# Editing an antibody Fv against a Pantoea YmgB/AriR family protein

The target is a biofilm development regulator of the YmgB/AriR family from Pantoea.

Target sequence: MAITHPTEAQIDTYIKSIDPLYVKAKAVIIKVENDLWLSNNMISNKEIIEELVAMLESEKEPHLLDTYRMALQMILDQTPDDVYQ

Starting heavy (HC) and light (LC) chains, each numbered sequentially: VH: DVQLQESGPSLVKPSQTLSLTCSVTGDSIGYKFWSWIRKFPGNRLEYMGYVVSPRVTHYNPSLKSRISITRDTSKNQYYLDLNSVTTEDTATYYCANSNLDYWGQGTLVTVSA VL: DIVLTQSPATLSVTPGNSVSLSCRASQSVYNRLHWYQQKSHESPRLLIKAASTLHSGIPSRFSGSGSGTDFTLSINSVETEDFGMYFCQQDYPSHQTFGGGTKLEIK

Predicted structure:
Amino acid sequence: MAITHPTEAQIDTYIKSIDPLYVKAKAVIIKVENDLWLSNNMISNKEIIEELVAMLESEKEPHLLDTYRMALQMILDQTPDDVYQ
Amino acid sequence: DVQLQESGPSLVKPSQTLSLTCSVTGDSIGYKFWSWIRKFPGNRLEYMGYVVSPRVTHYNPSLKSRISITRDTSKNQYYLDLNSVTTEDTATYYCANSNLDYWGQGTLVTVSA
Amino acid sequence: DIVLTQSPATLSVTPGNSVSLSCRASQSVYNRLHWYQQKSHESPRLLIKAASTLHSGIPSRFSGSGSGTDFTLSINSVETEDFGMYFCQQDYPSHQTFGGGTKLEIK
């Protein structure tokens, strides 16, 4: 792909694809979604948030904490304020 | 839209605990990153930390032994406690939401004998 | 801690001219670099999120660019309301820091 005139969205997408923390955080979200689906057959952003918070509460390793914080921020960025209640 | 407002004392004596309240309207404080930031004389900003839940917090390493950020979801408020203050803690204190796009108006706290 | 170094410390400009403000990170923050404006007696105002995304309600004369360690805030045709302090801020990986600020003042 020629990158002389990429859109801001295309630039953001590329940066995220090479950001190791973003990639790991996305994988965590996918794992949480899969685990919740297997347990409940339905998932919501509220359930994902609650699971990520539980993971943050129990985790001590700094690199995993960074990954889980990024994952939580990614979900919160996609959740409208009034929907989460 | 979210509104935040800081409240608390404007004058605190050295060695005491600085305690501030942030009242949030227009959003539930639930599981979100609720932040405290301060601005020193001379326009230097310092991120102090955030709270998400009773056990999920993050504190600036320089403050970690002295700072506590807590919340009360029933009052829709969160709090800053800064122990053992000195005159170097004189600053304007702000509360802010997770994206730091909504800020309170700030409250000046002076630490003086 | 990731140190953000802003330059210049003070920038004098005649309204109508364009300026660029620099923020340099001590290590890569990818695109997790954000820009704020603070005028006297006001709270900081978010201008640019994630290096280049203009925040809602911010005039289009503001733009941001850069990634990794070198970032630029540009203001095309500075208006008198633009004078004040400008800060960059990063949140990568999780501990947030601010730059020391650039004061934009009338020439």
């Amino acid at each position: 792909m020629a990158i002389t005139h990429p859109t801001e969205a295309q630039i953001d997408t590329y940066i995220k694809s090479i950001d190791p923390l973003y990639v790991k955080a996305k994988a965590v979200i996918i794992k949480v979604e899969n685990d919740l689906w297997l347990s409940n057959n339905m998932i919501s952003n509220k359930e994902i948030i609650e699971e990520l918070v539980a993971m943050l509460e129990s985790e001590k390793e700094p690199h995993l904490l960074d990954t889980y914080r990024m994952a939580l921020q990614m979900i919160l960025d996609q959740t409208p304020d009034d929907v989460y209640q | 839209d979210v509104q935040l407002q800081e409240s608390g004392p404007s004058l605190v004596k050295p060695s005491q605990t600085l305690s501030l309240t942030c009242s949030v309207t227009g959003d539930s404080i639930g599981y979100k990153f609720w932040s405290w930031i301060r601005k020193f004389p001379g326009n230097r900003l310092e991120y102090m930390g955030y709270v998400v839940s009773p056990r999920v917090t993050h504190y600036n390493p320089s403050l970690k032994s002295r700072i506590s950020i807590t919340r009360d979801t029933s009052k829709n408020q969160y709090y800053l406690d800064l122990n053992s203050v000195t005159t170097e803690d004189t600053a304007t204190y702000y509360c802010a939401n997770s994206n730091l796009d909504y800020w309170g108006q700030g409250t000046l706290v002076t630490v003086s004998a | 801690d990731i140190v953000l170094t802003q330059s210049p410390a003070t920038l004098s400009v005649t309204p109508g001219n364009s300026v660029s403000l620099s923020c340099r990170a001590s290590q890569s923050v990818y695109n997790r670099l954000h820009w704020y404006q603070q005028k006297s007696h006001e709270s900081p105002r978010l201008l640019i999120k994630a290096a280049s995304t203009l925040h809602s309600g911010i005039p289009s004369r503001f733009s941001g660019s850069g990634s990794g360690t070198d970032f630029t805030l540009s203001i095309n045709s500075v208006e008198t309301e633009d004078f004040g302090m400008y800060f960059c801020q990063q949140d990568y990986p999780s501990h947030q820091t601010f730059g020391g600020g650039t004061k934009l003042e009338i020439k």

All structures and binding changes here are computed predictions, not measurements.

## The light-chain loops

With LC Tyr92Gln, in CDR-L3, the first candidate is predicted to bind much more readily. The tyrosine hydrogen-bonds to target Asp19 and rests against Leu21 and Met70, whereas the glutamine hydrogen-bonds to target Asp66. Meanwhile, LC Arg32 gains a salt bridge with target Asp19, so in this setting the smaller side chain may allow better charge pairing nearby. This becomes the working design.

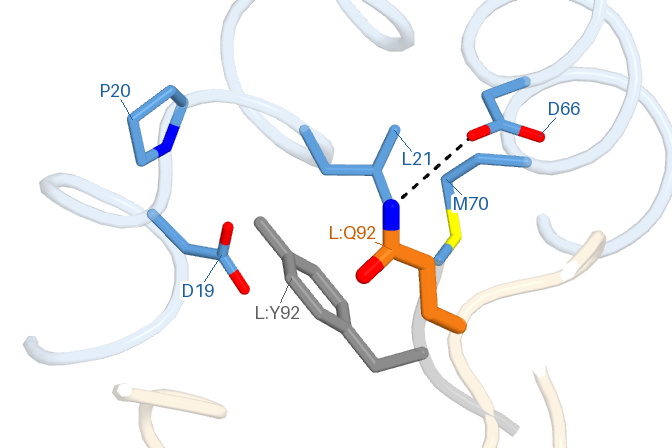
LC Tyr92Gln near target Asp19, Leu21, Asp66 and Met70, with the old side chain gray, the new one orange and target residues blue. Dashes in these pictures mark polar contacts in a single prediction; some don't hold up in repeat predictions, and the text doesn't count them.

For LC Thr53Phe, the predicted binding outlook is neutral. This CDR-L2 threonine only grazes target Glu8, while phenylalanine lies against Glu8, Ala9 and Asp12. An acidic patch probably offers a nonpolar ring little reward, and the edit is dropped.

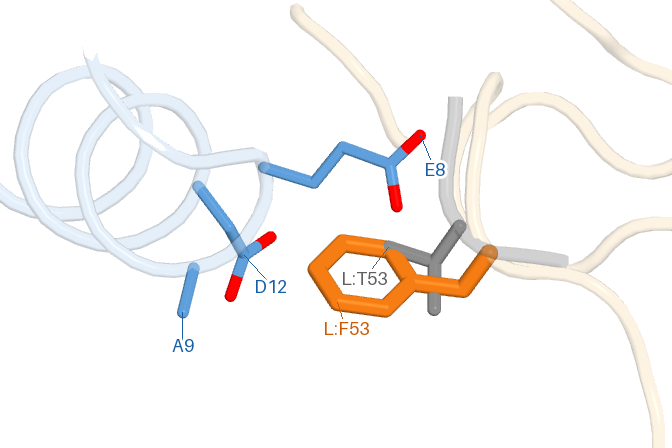
LC Thr53Phe beside target Glu8, Ala9 and Asp12.

Introducing HC Ser98Glu + LC Gln92Tyr is expected to lower binding sharply. HC Ser98, in CDR-H3, brushes target Gln73, and LC Gln92 bonds to Asp66, but the candidate has no reliable modelled pose for comparison. The pair undoes the earlier edit and adds negative charge near an acidic target; either could contribute. Neither is kept.

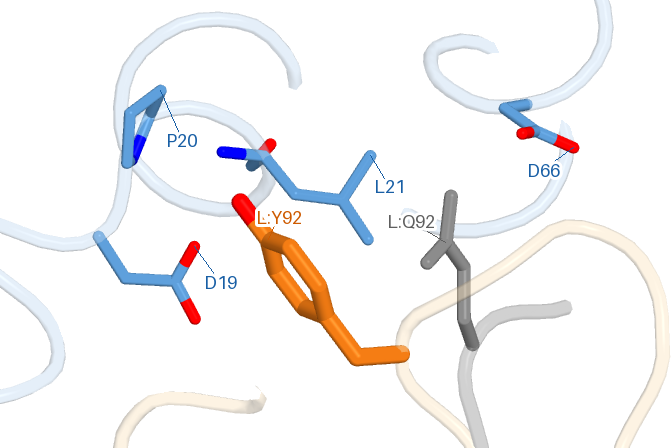
LC Gln92Tyr laid onto the earlier design's pose, near target Asp19, Pro20, Leu21 and Asp66.

Candidate LC Asn31Ile behaves as a weaker binder in the model. The CDR-L1 asparagine hydrogen-bonds to target Asp12 and touches Ile15. Isoleucine meets target Ile15 and Lys16 but cannot make that bond, and its branched shape may fit too poorly to compensate. The asparagine stays.

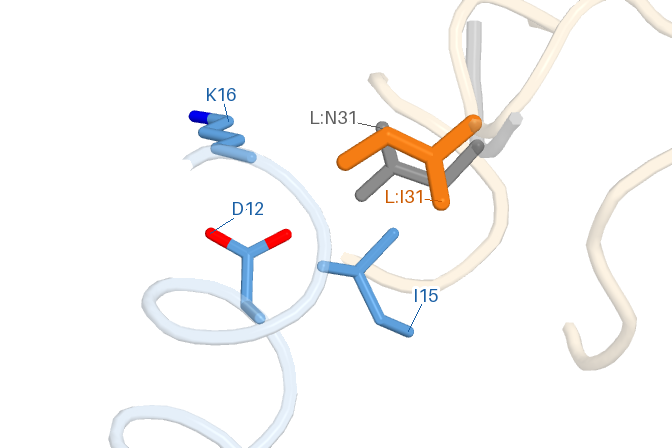
LC Asn31Ile beside target Asp12, Ile15 and Lys16.

## The CDR3 loops and their neighbors

With HC Asn99Asp + LC Pro93Thr, the binder is predicted to bind far less readily, and no dependable pose emerges. In the working design, HC Asn99 hydrogen-bonds to target Gln73 and Asp77, while LC Pro93 nestles against Leu21, Arg69 and Met70. Aspartate could repel target Asp77, and losing proline could loosen CDR-L3. The effects cannot be separated, and both edits are discarded.

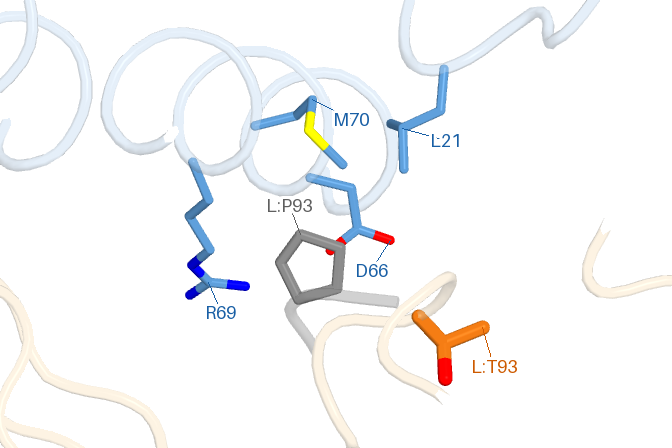
LC Pro93Thr laid onto the earlier design's pose, near target Leu21, Asp66, Arg69 and Met70.

The computed outlook for HC Phe33Tyr + LC Arg32Tyr is strongly negative, again without a trustworthy pose. HC Phe33, in CDR-H1, sits against target Arg69, Leu72, Gln73 and Leu76, where an added hydroxyl might be hard to accommodate. Replacing LC Arg32 removes the charge that pairs with target Asp19. Either change might be responsible, and the working design stands.

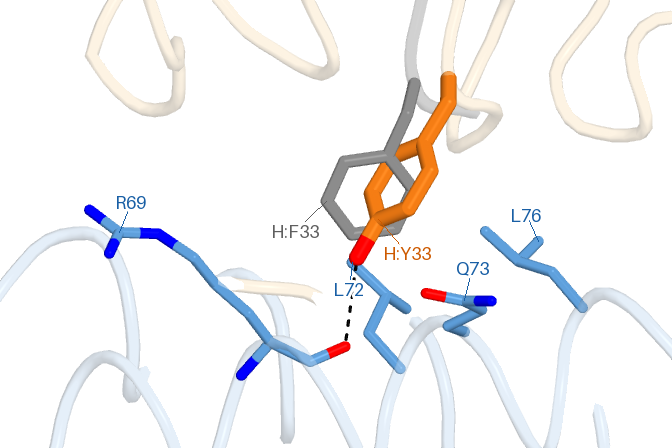
HC Phe33Tyr among target Arg69, Leu72, Gln73 and Leu76.

Introducing HC Ile29Leu + HC Leu100Arg is expected to raise binding. Neither position, in CDR-H1 and CDR-H3 respectively, touches the target steadily before or after. Elsewhere, LC Tyr30 and Ser67 gain contact with target Ile15 and LC Arg32 with Met70, while LC Gln92 loses its bond to Asp66. Added positive charge or a shift in the loops might help, but the contacts leave the cause unclear. Both edits enter the working design.

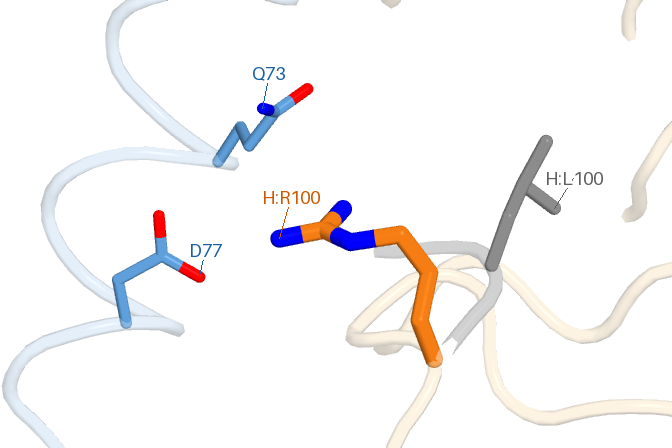
HC Leu100Arg near target Gln73 and Asp77.

## The CDR1 and CDR2 loops

Candidate HC Asp27Val + LC Asn31Phe is modelled as equivalent to the working design. Valine, in CDR-H1, replaces an uncomfortable like-charge approach to target Asp81 with simple contact. Phenylalanine still touches target Ile15 but gives up the bond to Asp12. That bond may be dispensable with a suitable replacement, or the edits may offset each other. Neither is kept.

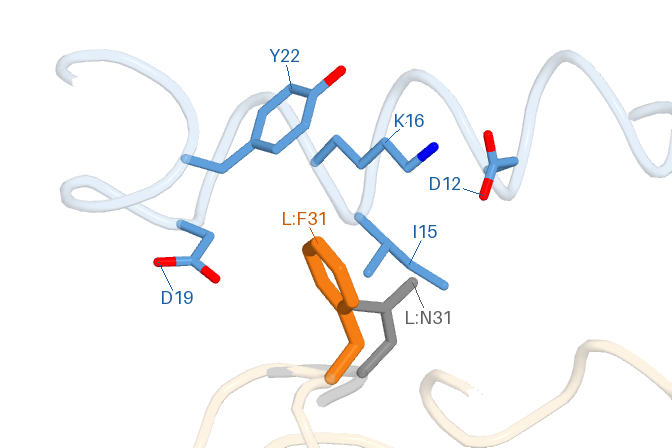
LC Asn31Phe near target Asp12, Ile15, Lys16, Asp19 and Tyr22.

With HC Ser28Ile + HC Ser53Thr, the binder is predicted to bind about as before. HC Ser28 only skims target Tyr84, and isoleucine finds no lasting partner. In CDR-H2, threonine preserves the serine's hydrogen bond to target Glu57, plausibly because both carry a small hydroxyl group. The serines remain.

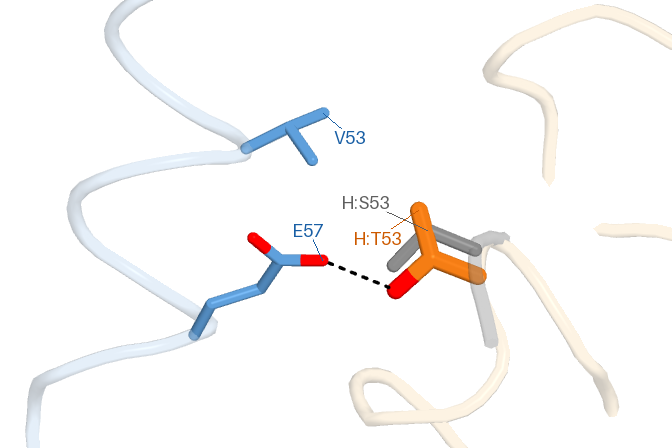
HC Ser53Thr beside target Val53 and Glu57.

For HC Gly26Asn + HC His58Asp, the modelled outlook is neutral. HC position 26 scarcely reaches target Asp82 in either form. The CDR-H2 aspartate turns a glancing contact with target Arg69 into a salt bridge, while LC Arg32 loses touch with Met70. The new charge pair may only repay the cost of shedding water, and the candidate is set aside.

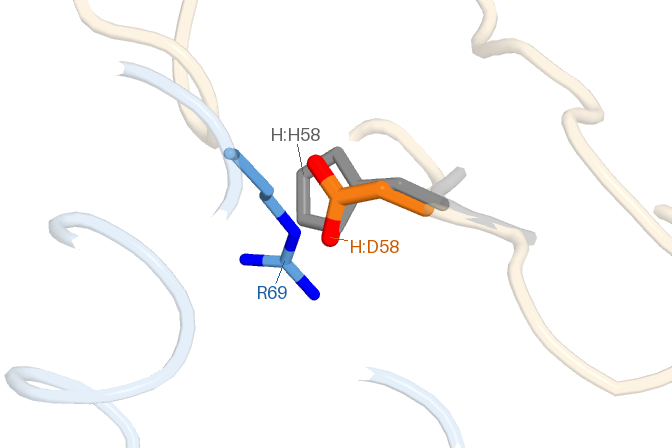
HC His58Asp beside target Arg69.

## CDR-L3 and CDR-H2

Introducing LC Asp91Arg + LC Gln92Asp is predicted to raise binding. Locally this is surprising: LC Arg91 gives up the aspartate's hydrogen bond to target Gln73, and LC Asp92 sits near the like-charged Asp66. HC Tyr50 also loses its bond to target Arg69.

However, HC Arg100 now forms a salt bridge with target Asp81 and hydrogen-bonds to the backbone of Leu76 and Thr79. The benefit may therefore be indirect, through an arrangement that engages CDR-H3 more fully. Both edits join the working design.

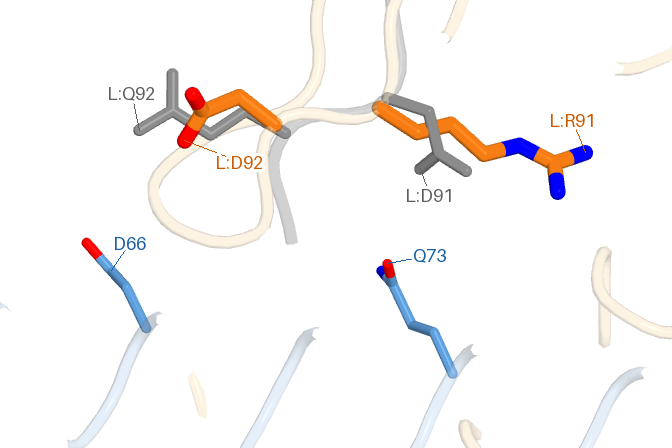
LC Asp91Arg + LC Gln92Asp near target Asp66 and Gln73.

Candidate HC Ser53Arg behaves as a compromised binder in the prediction. Arginine leans on target Val53 and loses the serine's hydrogen bond to Glu57, although HC Arg55 gains a salt bridge there. Together with the tolerated threonine, this suggests that the site prefers a small hydroxyl to a long charged side chain. The serine is retained.

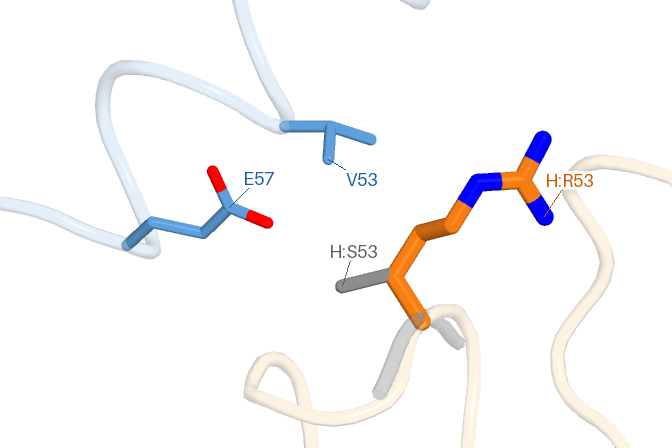
HC Ser53Arg beside target Val53 and Glu57.

## Around target Glu57, Asp66 and Asp81

With HC Asp27Asn + LC Asp92Tyr, predicted binding stays about the same. The edits remove like-charge approaches to target Asp81 and Asp66, and the tyrosine touches Leu21 and hydrogen-bonds to Asp66. The contacts do not explain why this brings no gain. LC Arg32 keeps its salt bridge with target Asp19, so the effect of tyrosine here seems to depend on its surroundings. Neither edit is adopted.

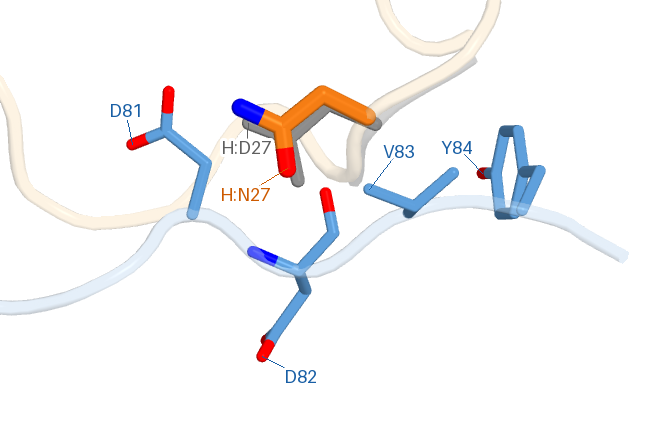
HC Asp27Asn near target Asp81, Asp82, Val83 and Tyr84.

The computed outlook for HC Arg55His is neutral. Both CDR-H2 side chains rest against target Glu57 without a salt bridge, suggesting that a full positive charge is unnecessary here. Farther away, HC Lys32 loses its salt bridge with target Asp81, while HC Asp27 no longer crowds that charge. The arginine stays.

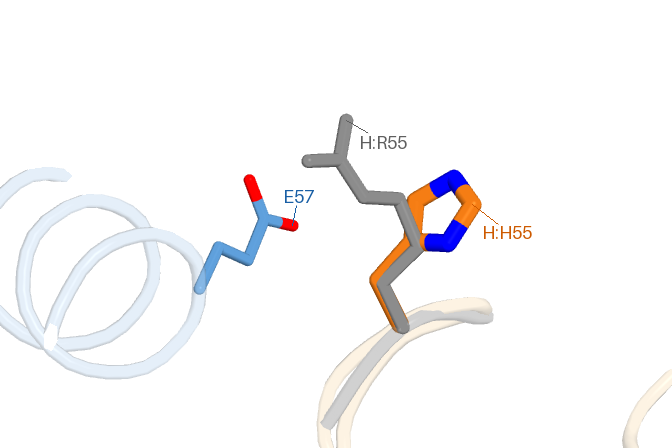
HC Arg55His beside target Glu57.

Introducing HC Asp27Asn + HC Lys32Gln is expected to leave binding intact. The asparagine touches target Gln85 instead of Asp81, and the glutamine replaces the lysine's salt bridge to Asp81 with a hydrogen bond. A neutral polar partner may suffice while HC Arg100 supplies positive charge. The working design is unchanged.

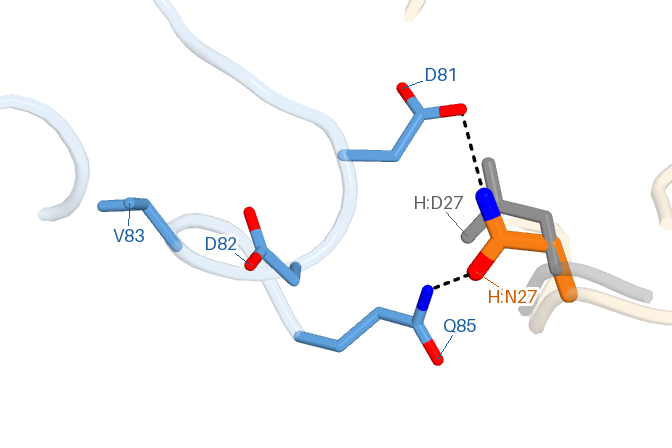
HC Asp27Asn near target Asp81, Asp82, Val83 and Gln85.

Candidate HC Asp27Asn, on its own, is modelled as an equivalent binder. Asparagine removes the like-charge pairing but only grazes target Asp81. The apparent repulsion probably costs little, and the edit is not carried forward.

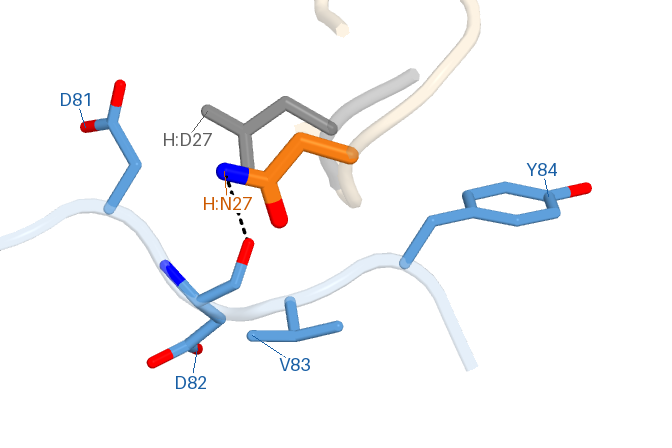
HC Asp27Asn near target Asp81, Asp82, Val83 and Tyr84.

## The whole interface

The best design carries HC Ile29Leu + HC Leu100Arg + LC Asp91Arg + LC Tyr92Asp, the last reached by way of glutamine. It is predicted to bind far better than the starting design, with a confidently modelled interface.

Final sequences: VH: DVQLQESGPSLVKPSQTLSLTCSVTGDSLGYKFWSWIRKFPGNRLEYMGYVVSPRVTHYNPSLKSRISITRDTSKNQYYLDLNSVTTEDTATYYCANSNRDYWGQGTLVTVSA VL: DIVLTQSPATLSVTPGNSVSLSCRASQSVYNRLHWYQQKSHESPRLLIKAASTLHSGIPSRFSGSGSGTDFTLSINSVETEDFGMYFCQQRDPSHQTFGGGTKLEIK

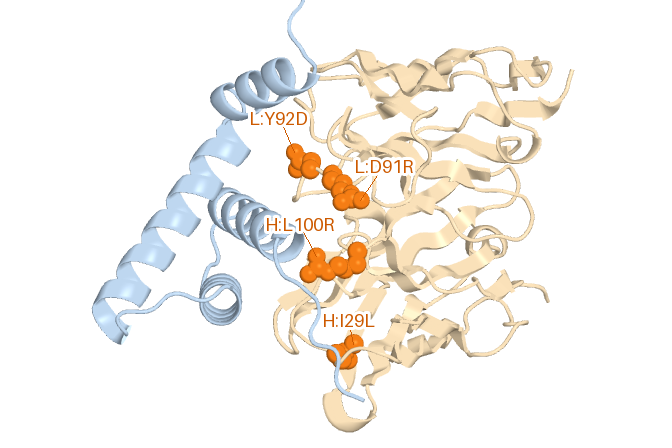
The whole final complex, with the target pale blue, the binder pale orange and side chains that differ from the start as orange spheres.

The predictions favor positive or hydrogen-bonding side chains facing the target's acidic residues. LC Arg32 pairs with target Asp19, HC Arg100 with Asp81 and nearby backbone, and HC Asn99 with Asp77. Target Glu57 is best served by a small hydroxyl at HC position 53, and Asp12 by LC Asn31.

Nonpolar contacts complete the modelled interface: HC Phe33 on target Leu72 and Leu76, HC Tyr31 on Ile49 and Val53, LC Tyr30 on Ile15 and Pro20, and LC Pro93 on Leu21. HC positions 27 and 55 appear tolerant, while LC position 92 depends on context.

The predictions argue against arginine at HC position 53 and isoleucine at LC position 31. They also advise caution with acidic residues at HC positions 98 and 99, and with replacing HC Phe33, LC Arg32 or LC Pro93, although those losses all come from paired edits. An added ring or salt bridge does not guarantee better predicted binding, and the favored edits all coincide with new contacts elsewhere in the interface.